The binder covers a patch of a DUF2513 domain-containing protein from Lacticaseibacillus paracasei, where helices present nonpolar side chains and neighboring loops and strands add several acidic ones.

Target sequence: MRLDPDCIRDVLLTVERHTTYSRIVEPACFIADGLVEKYGEEKLLCHIQKAEAAGFFNEFESRTEGDFTIRGLSTVGHEFLLDSFS

Starting binder: MKWIIKVSELVPEKDKNGKLVKYIEVRLYRVDENGVRVIARRRFPKSKDAERKIRKVMREIAKEFGLRLEDFKEIPSLGKNGRYYELDDAKLQ

Modelled complex:
């Protein structure tokens, strides 16, 4: 699947928006932000996995049966997001 | 602003007798400008007739917060572990 820069940016935005000291990102956050409706499940999951492989997340934890949590953006993730707005 | 119900299967856990049991969890989320929060959750052992129990639990959890299950609609999921239902505040009039 070809990388979609808009999709990656939106994934990182969702993680940034929903991350706080006491909250973590889970699939519901992407759903609430409308990303499944916008990109479809397969494309969105692919881009979440690509973002993890690129090191954009802190503490990505994969759970059984496709569930997951993300504690926040890494420094590289934040820098990538900032660059995407230019 | 909206409400979301998630229905999912949990990783099997040992019960009080040491047996591995699959559980189903029903979560109610509140979504507002400040993000997504888990408002309530229920879990129960998975049985052969789980769908009837799931609907009952969804109805009960929604009712606790003044919501009608009939006003939720199923929405596209993310991942294979979870079914999601949404109620937009605009439809609570």
């Amino acid at each position: 699947m070809r990388l979609d820069p808009d999709c990656i940016r939106d994934v990182l935005l969702t993680v940034e928006r929903h991350t706080t000291y006491s909250r973590i990102v889970e699939p519901a956050c992407f759903i609430a932000d409308g990303l499944v409706e916008k990109y479809g499940e397969e494309k969105l999951l692919c881009h979440i996995q690509k973002a993890e492989a690129a090191g954009f997340f802190n503490e990505f934890e994969s759970r059984t049966e496709g569930d997951f949590t993300i504690r926040g953006l890494s420094t590289v993730g934040h820098e990538f997001l900032l660059d995407s707005f230019s | 602003m909206k409400w979301i119900i998630k229905v999912s299967e949990l990783v099997p856990e040992k019960d009080k007798n040491g047996k591995l049991v699959k559980y189903i969890e029903v979560r109610l989320y509140r979504v507002d400008e400040n993000g997504v929060r888990v408002i309530a959750r229920r879990r129960f052992p998975k049985s052969k007739d789980a769908e009837r129990k799931i609907r009952k639990v969804m109805r009960e959890i929604a009712k606790e917060f003044g919501l009608r299950l009939e006003d939720f609609k199923e929405i596209p999921s993310l991942g294979k572990n979870g079914r999601y239902y949404e109620l937009d505040d605009a439809k609570l009039q």

All structures and binding effects here are computed, not measured, and may be mistaken. Each round edits the baseline, the best design so far.

## Round 1: positions 29 and 84

The edits are Y to R at position 29 and Y to F at position 84. Binder Y29 hydrogen-bonds to target E26 and lies against A28, while Y84 covers target A28 and I31. With these edits, the binder is predicted to bind far less tightly, and both are dropped. No reliable docking emerges. Losing the ring at 29 or the hydroxyl at 84 could be responsible.

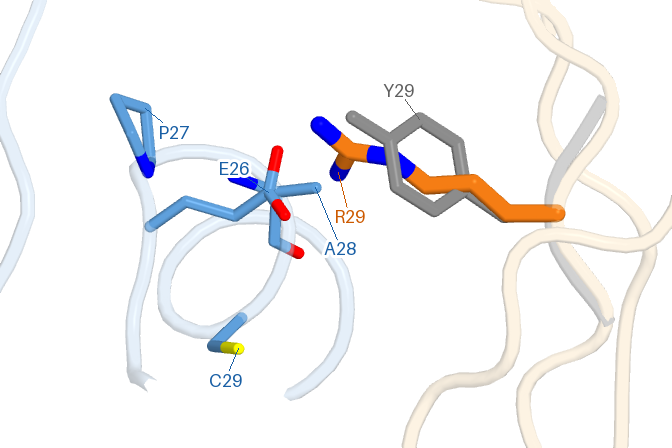
Y to R at position 29, laid onto the baseline pose near target E26 and A28, with the old side chain gray, the new orange and target residues blue. Dashes in these pictures mark polar contacts in a single prediction; the text goes by what most predictions agree on, which may be fewer bonds.

## Round 2: positions 11, 80 and 82

This round makes V to Y at position 11, K to R at position 80 and G to S at position 82. V11 grazes target T64, K80 brushes target E41 and E65, and G82 has no steady partner. The predicted verdict is stabilizing, and all three enter the baseline. R80 forms a salt bridge with target E65, S82 skims G66, and Y11 makes no lasting contact here. The bridge is a plausible cause, though it is not tested alone.

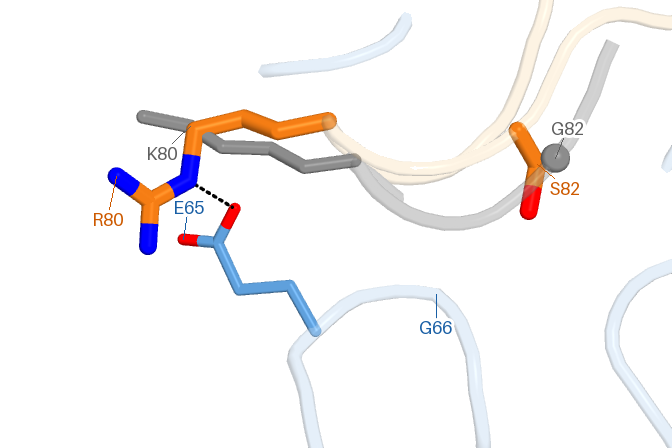
K to R at position 80 and G to S at position 82, with target E65 and G66.

## Round 3: positions 2 and 86

Next come K to R at position 2, whose lysine just reaches target A32, and E to M at position 86, which has no stable contact. When these are modeled, the complex is stabilized, so both stay. R2 rests on target A32 and hydrogen-bonds to its backbone, while M86 grazes I31. Arginine's reach may help, as may removing a charge near nonpolar surface.

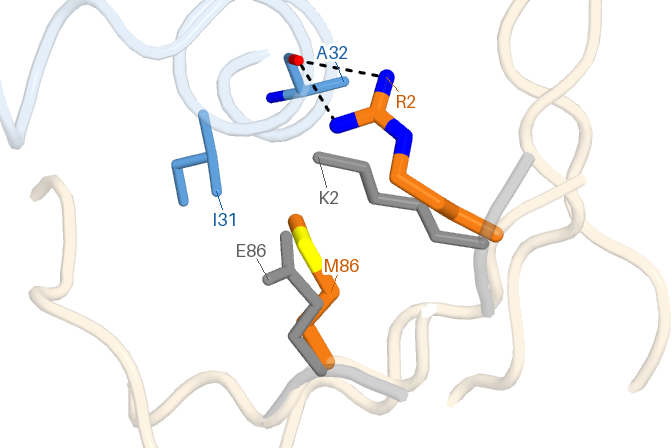
K to R at position 2 and E to M at position 86, with target I31 and A32.

## Round 4: positions 57 and 89

The edits are V to T at position 57, in the helix, and D to E at position 89, in a loop. Neither original residue engages the target. Due to this pair, the predicted interaction is reinforced, and both carry forward. The replacements also lack steady contacts, leaving the gain unexplained.

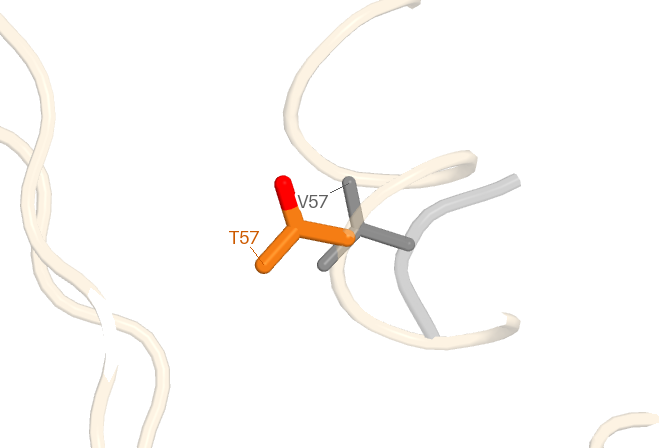
V to T at position 57, with no target residue close enough to draw.

## Round 5: position 78

The edit is L to S at position 78, where a loop leucine nestles among target P27, F30, I31, V36, E41, L44 and L45. With serine, the binder is predicted to bind much less tightly, and leucine stays. The variant finds no dependable pose, probably because a small polar side chain cannot fill this hydrophobic pocket.

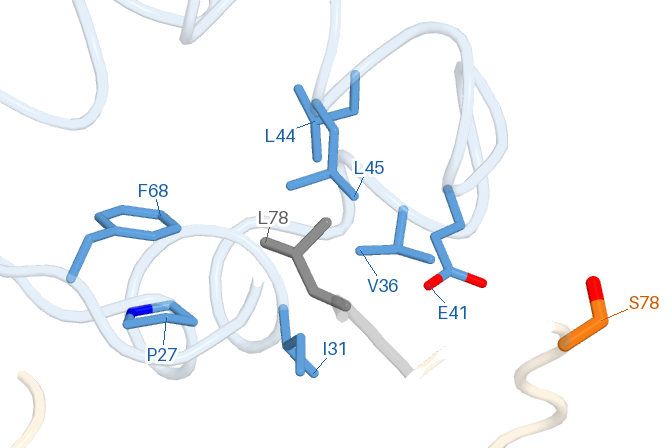
L to S at position 78, laid onto the baseline pose among target P27, I31, V36, L44 and L45.

## Round 6: positions 22, 74 and 85

This round combines K to P at position 22, E to R at position 74 and Y to W at position 85, none in steady contact with the target. The computed verdict is roughly neutral, and the baseline stands. The new residues are equally uninvolved, which likely explains the indifference, although binder K6 gains a salt bridge to target D67.

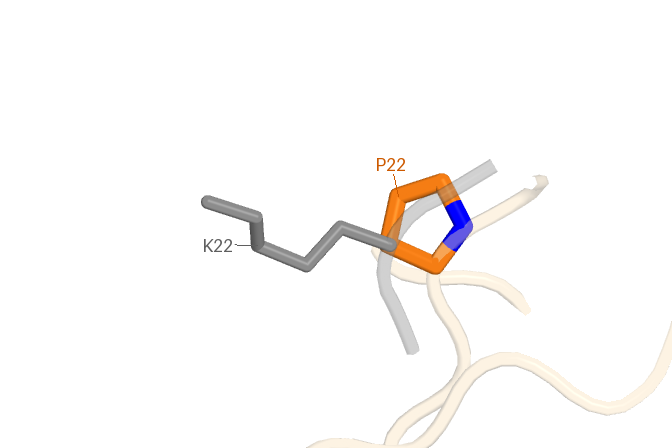
K to P at position 22, with no target residue near enough to show.

## Round 7: position 77

The edit is S to R at position 77, a loop site lightly touching target V36 and E41. When it is modeled, the complex is stabilized, and R77 joins the baseline. Arginine lies along target E41 and forms a salt bridge with it, while binder R80 and N81 gain hydrogen bonds to target E65 and T64, respectively. A long, positive side chain seems to suit this acidic rim.

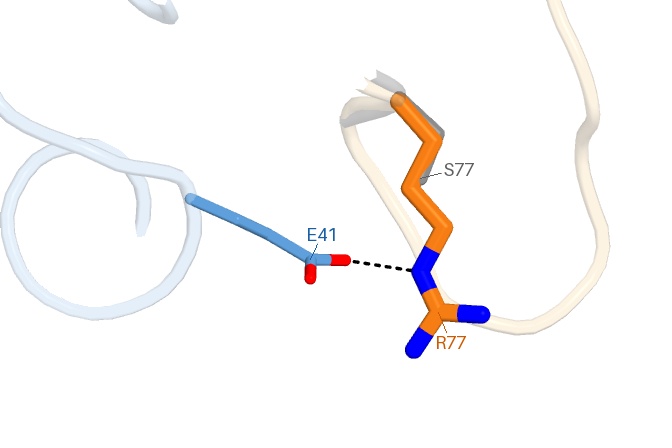
S to R at position 77, with target E41.

## Round 8: positions 27 and 34

Here the edits are R to Y at position 27 and N to L at position 34. R27 forms a salt bridge with target E26, and N34 skims target Y21. Due to these edits, the predicted interaction is badly undermined, and neither is kept. Y27 hydrogen-bonds to target R63 and L34 grazes R23. Binder K6 takes over the pairing with E26, but contacts to target A32 and G66 fade, suggesting an unfavorable shift of the interface.

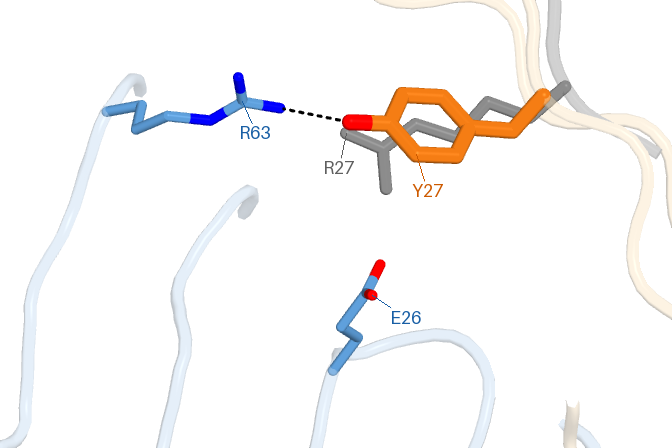
R to Y at position 27, with target E26 and R63.

## Round 9: position 75

The edit is I to K at position 75, in a loop at the fringe of target I31. With lysine, the binder is predicted to bind less tightly, so isoleucine remains. K75 leans on target I31 and forms a salt bridge with E37, but binder L78 loses I31 and K6 loses G66. The new bridge may come at the expense of the leucine's fit.

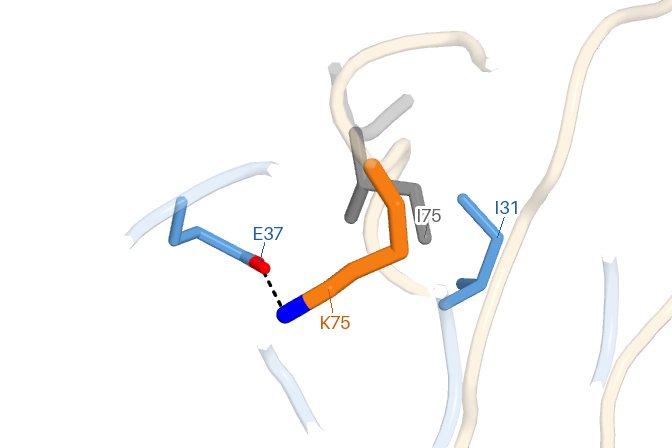
I to K at position 75, with target I31 and E37.

## Round 10: positions 6 and 10

This round pairs K to E at position 6 with L to F at position 10. K6 hydrogen-bonds to the backbone of target G66, and L10 brushes target D67. The predicted verdict is strongly destabilizing, and both are discarded. Neither replacement holds a contact, and binder Y11 leaves target R63 and T64, where it lies in the baseline. Repulsion between glutamate and target D67 is plausible, as is crowding by phenylalanine.

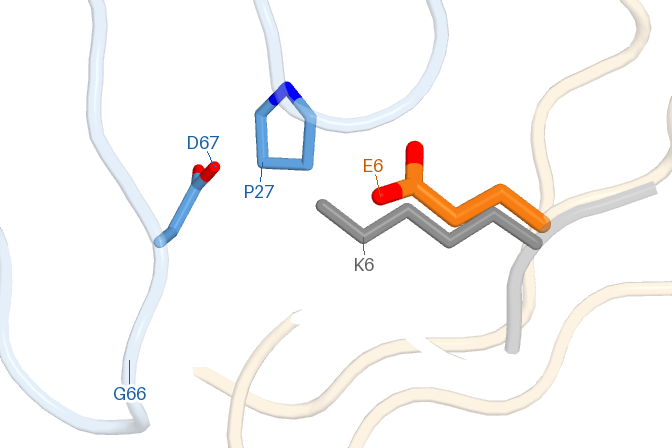
K to E at position 6, with target P27, G66 and D67.

## Round 11: position 36

The edit is V to N at position 36, where the binder's strand presses against target C29. When it is modeled, the complex is greatly destabilized, and valine is retained. No convincing binding arrangement remains. The polar amide probably suffers in a spot where it cannot replace its hydrogen bonds to water.

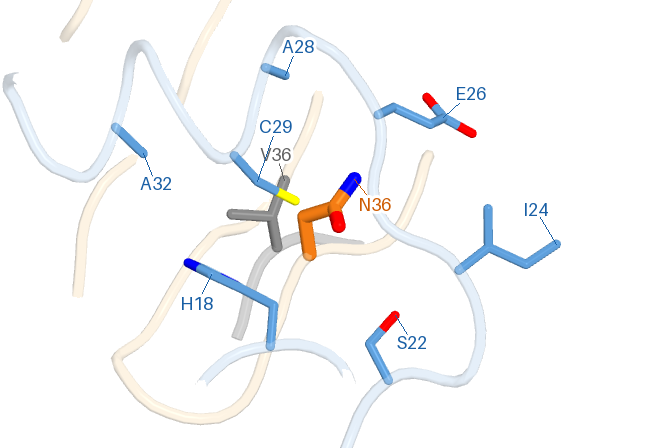
V to N at position 36, laid onto the baseline pose near target A28, C29 and A32.

## Round 12: positions 77 and 81

The edits are R to V at position 77 and N to T at position 81. R77 pairs with target E41, and N81 hydrogen-bonds to target T64 and the G66 backbone. Due to these edits, the predicted interaction is severely undermined, and the baseline holds. V77 still meets target E41 but has no charge to offer, while T81 merely grazes E65. Both polar losses may contribute.

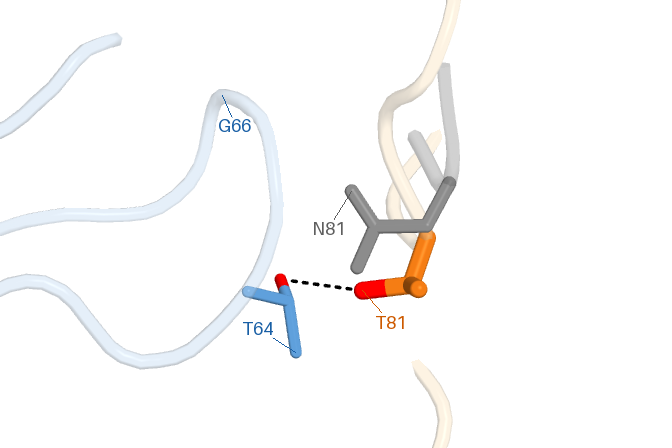
N to T at position 81, with target T64 and G66.

## Round 13: position 4

The edit is I to Y at position 4, a strand residue resting on target A32. With tyrosine, the binder is predicted to bind far less tightly, and the edit is dropped. Y4 covers target I31 as well as A32, yet binder K6, Y11 and R77 all lose contacts. The bulkier ring may wedge the surfaces out of alignment.

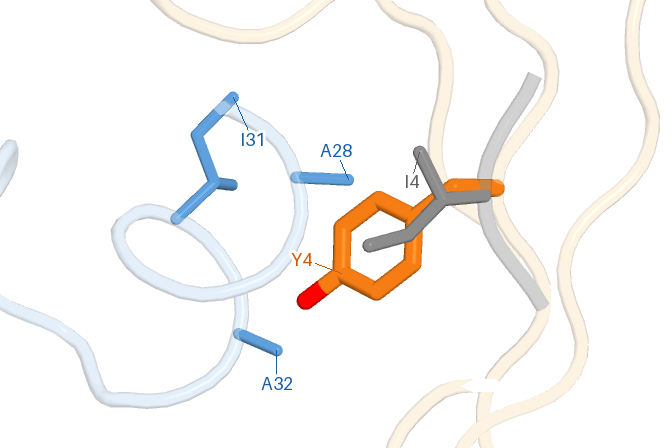
I to Y at position 4, with target A28, I31 and A32.

## Round 14: position 6

This round makes K to N at position 6, whose lysine bonds to the target's G66 backbone. The computed verdict is about neutral, and lysine stays. N6 has no steady partner, and binder N81 loses its hydrogen bonds. Binder R27 switches to target D67 while binder R41 picks up E26, perhaps compensating. Losing the lysine alone therefore seems insufficient to explain round 10.

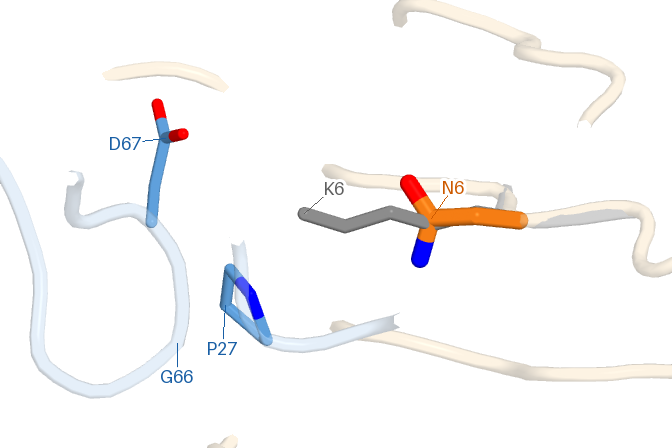
K to N at position 6, with target P27, G66 and D67.

## Round 15: positions 11 and 81

The edits are Y to Q at position 11 and N to T at position 81. Y11 lies on target R63 and T64, and N81 bonds to target T64 and G66. When these are modeled, the complex is destabilized, and neither is adopted. Q11 keeps only target T64, and T81 skims T64 and E65. As in round 12, threonine fails to reproduce asparagine's hydrogen bonds, though its share of the loss is unknown.

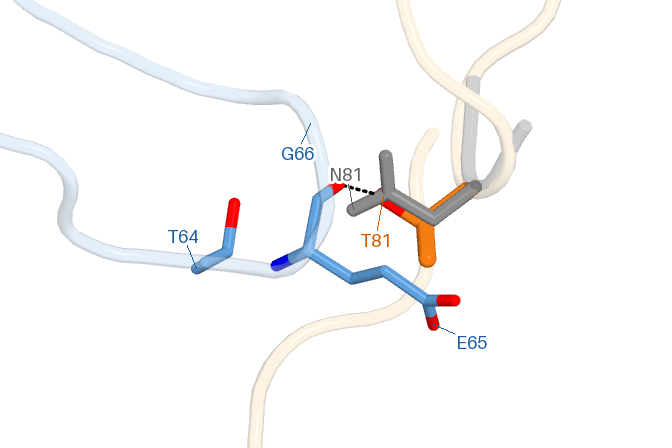
N to T at position 81, with target T64, E65 and G66.

## Round 16: positions 75 and 80

This round combines I to L at position 75 with R to M at position 80. I75 grazes target I31, while R80 holds target E65 through a salt bridge and a backbone hydrogen bond. Due to these edits, the predicted interaction is sharply undermined, and both are set aside. L75 keeps the light contact, but M80 loses target E65 and only brushes E41. The missing charge is the likelier cause.

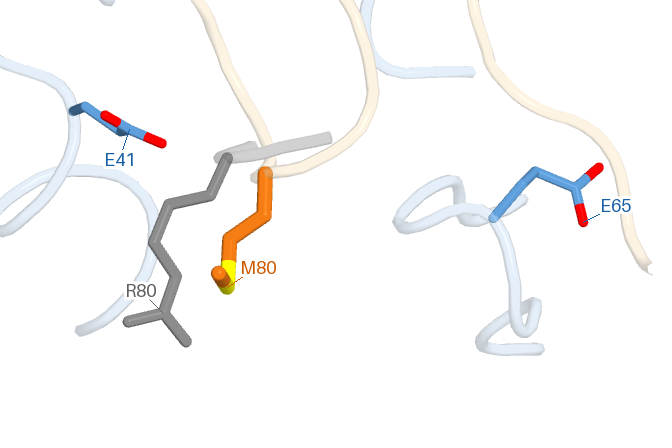
R to M at position 80, with target E41 and E65.

## Round 17: positions 2 and 80

The edits are R to Y at position 2 and R to L at position 80, whose arginines bond to the target's A32 backbone and to E65, respectively. With both edits, the binder is predicted to bind much less tightly, and the baseline is unchanged. No trustworthy pose is found. This fits a preference for positive charge at 80, although the tyrosine could also be responsible.

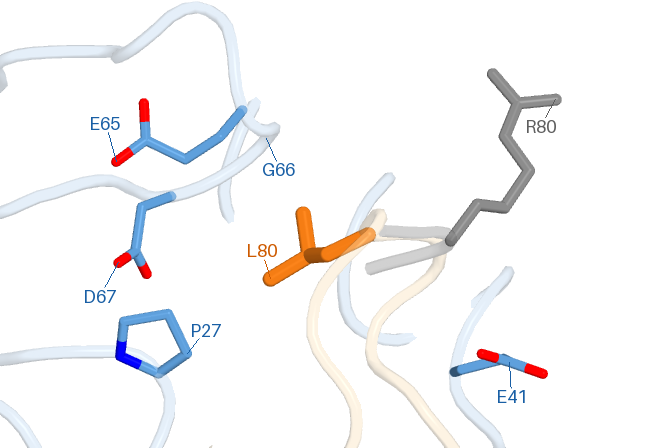
R to L at position 80, with target E41, E65, G66 and D67.

## The resulting design

The best design comes from round 7 and carries the edits of rounds 2, 3, 4 and 7. It is predicted to bind far better than the start, with a confidently modeled interface.

Final binder: MRWIIKVSELYPEKDKNGKLVKYIEVRLYRVDENGVRVIARRRFPKSKDAERKIRKTMREIAKEFGLRLEDFKEIPRLGRNSRYYMLDEAKLQ

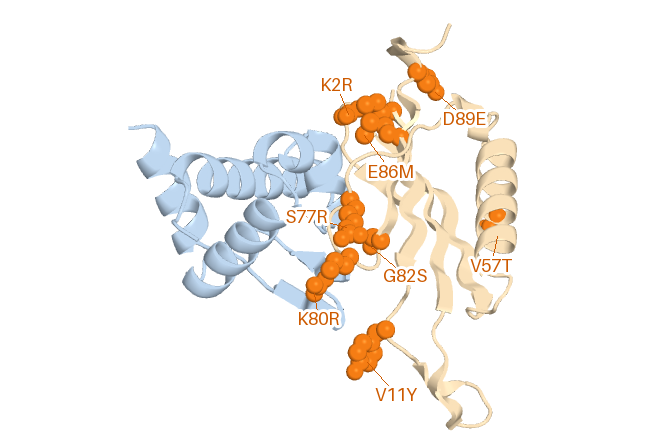
The final complex, with the target pale blue, the binder pale orange and side chains that differ from the start as orange spheres.

The predictions favor a closely fitted hydrophobic core: leucine at binder position 78 in the pocket around target F30, I31 and L44, valine at 36 against target C29, and isoleucine at 4 on target A32. Binder Y29 and Y84 add aromatic cover over target A28.

Around this core, they favor arginines facing target acids, at 77 for E41, 80 for E65 and 27 for E26. Arginine at 2 reaches the target's A32 backbone, and N81 and Y11 engage the region around target T64. Among these rim positions, only 77 is supported by an edit made alone.

The models discourage polar replacements at 36 and 78, extra bulk at 4, and stripping charge from the arginines that meet acids. Position 6 tolerates asparagine, but an acid there is suspect. They also caution against buying a new contact, as with lysine at 75, by disturbing the fit elsewhere.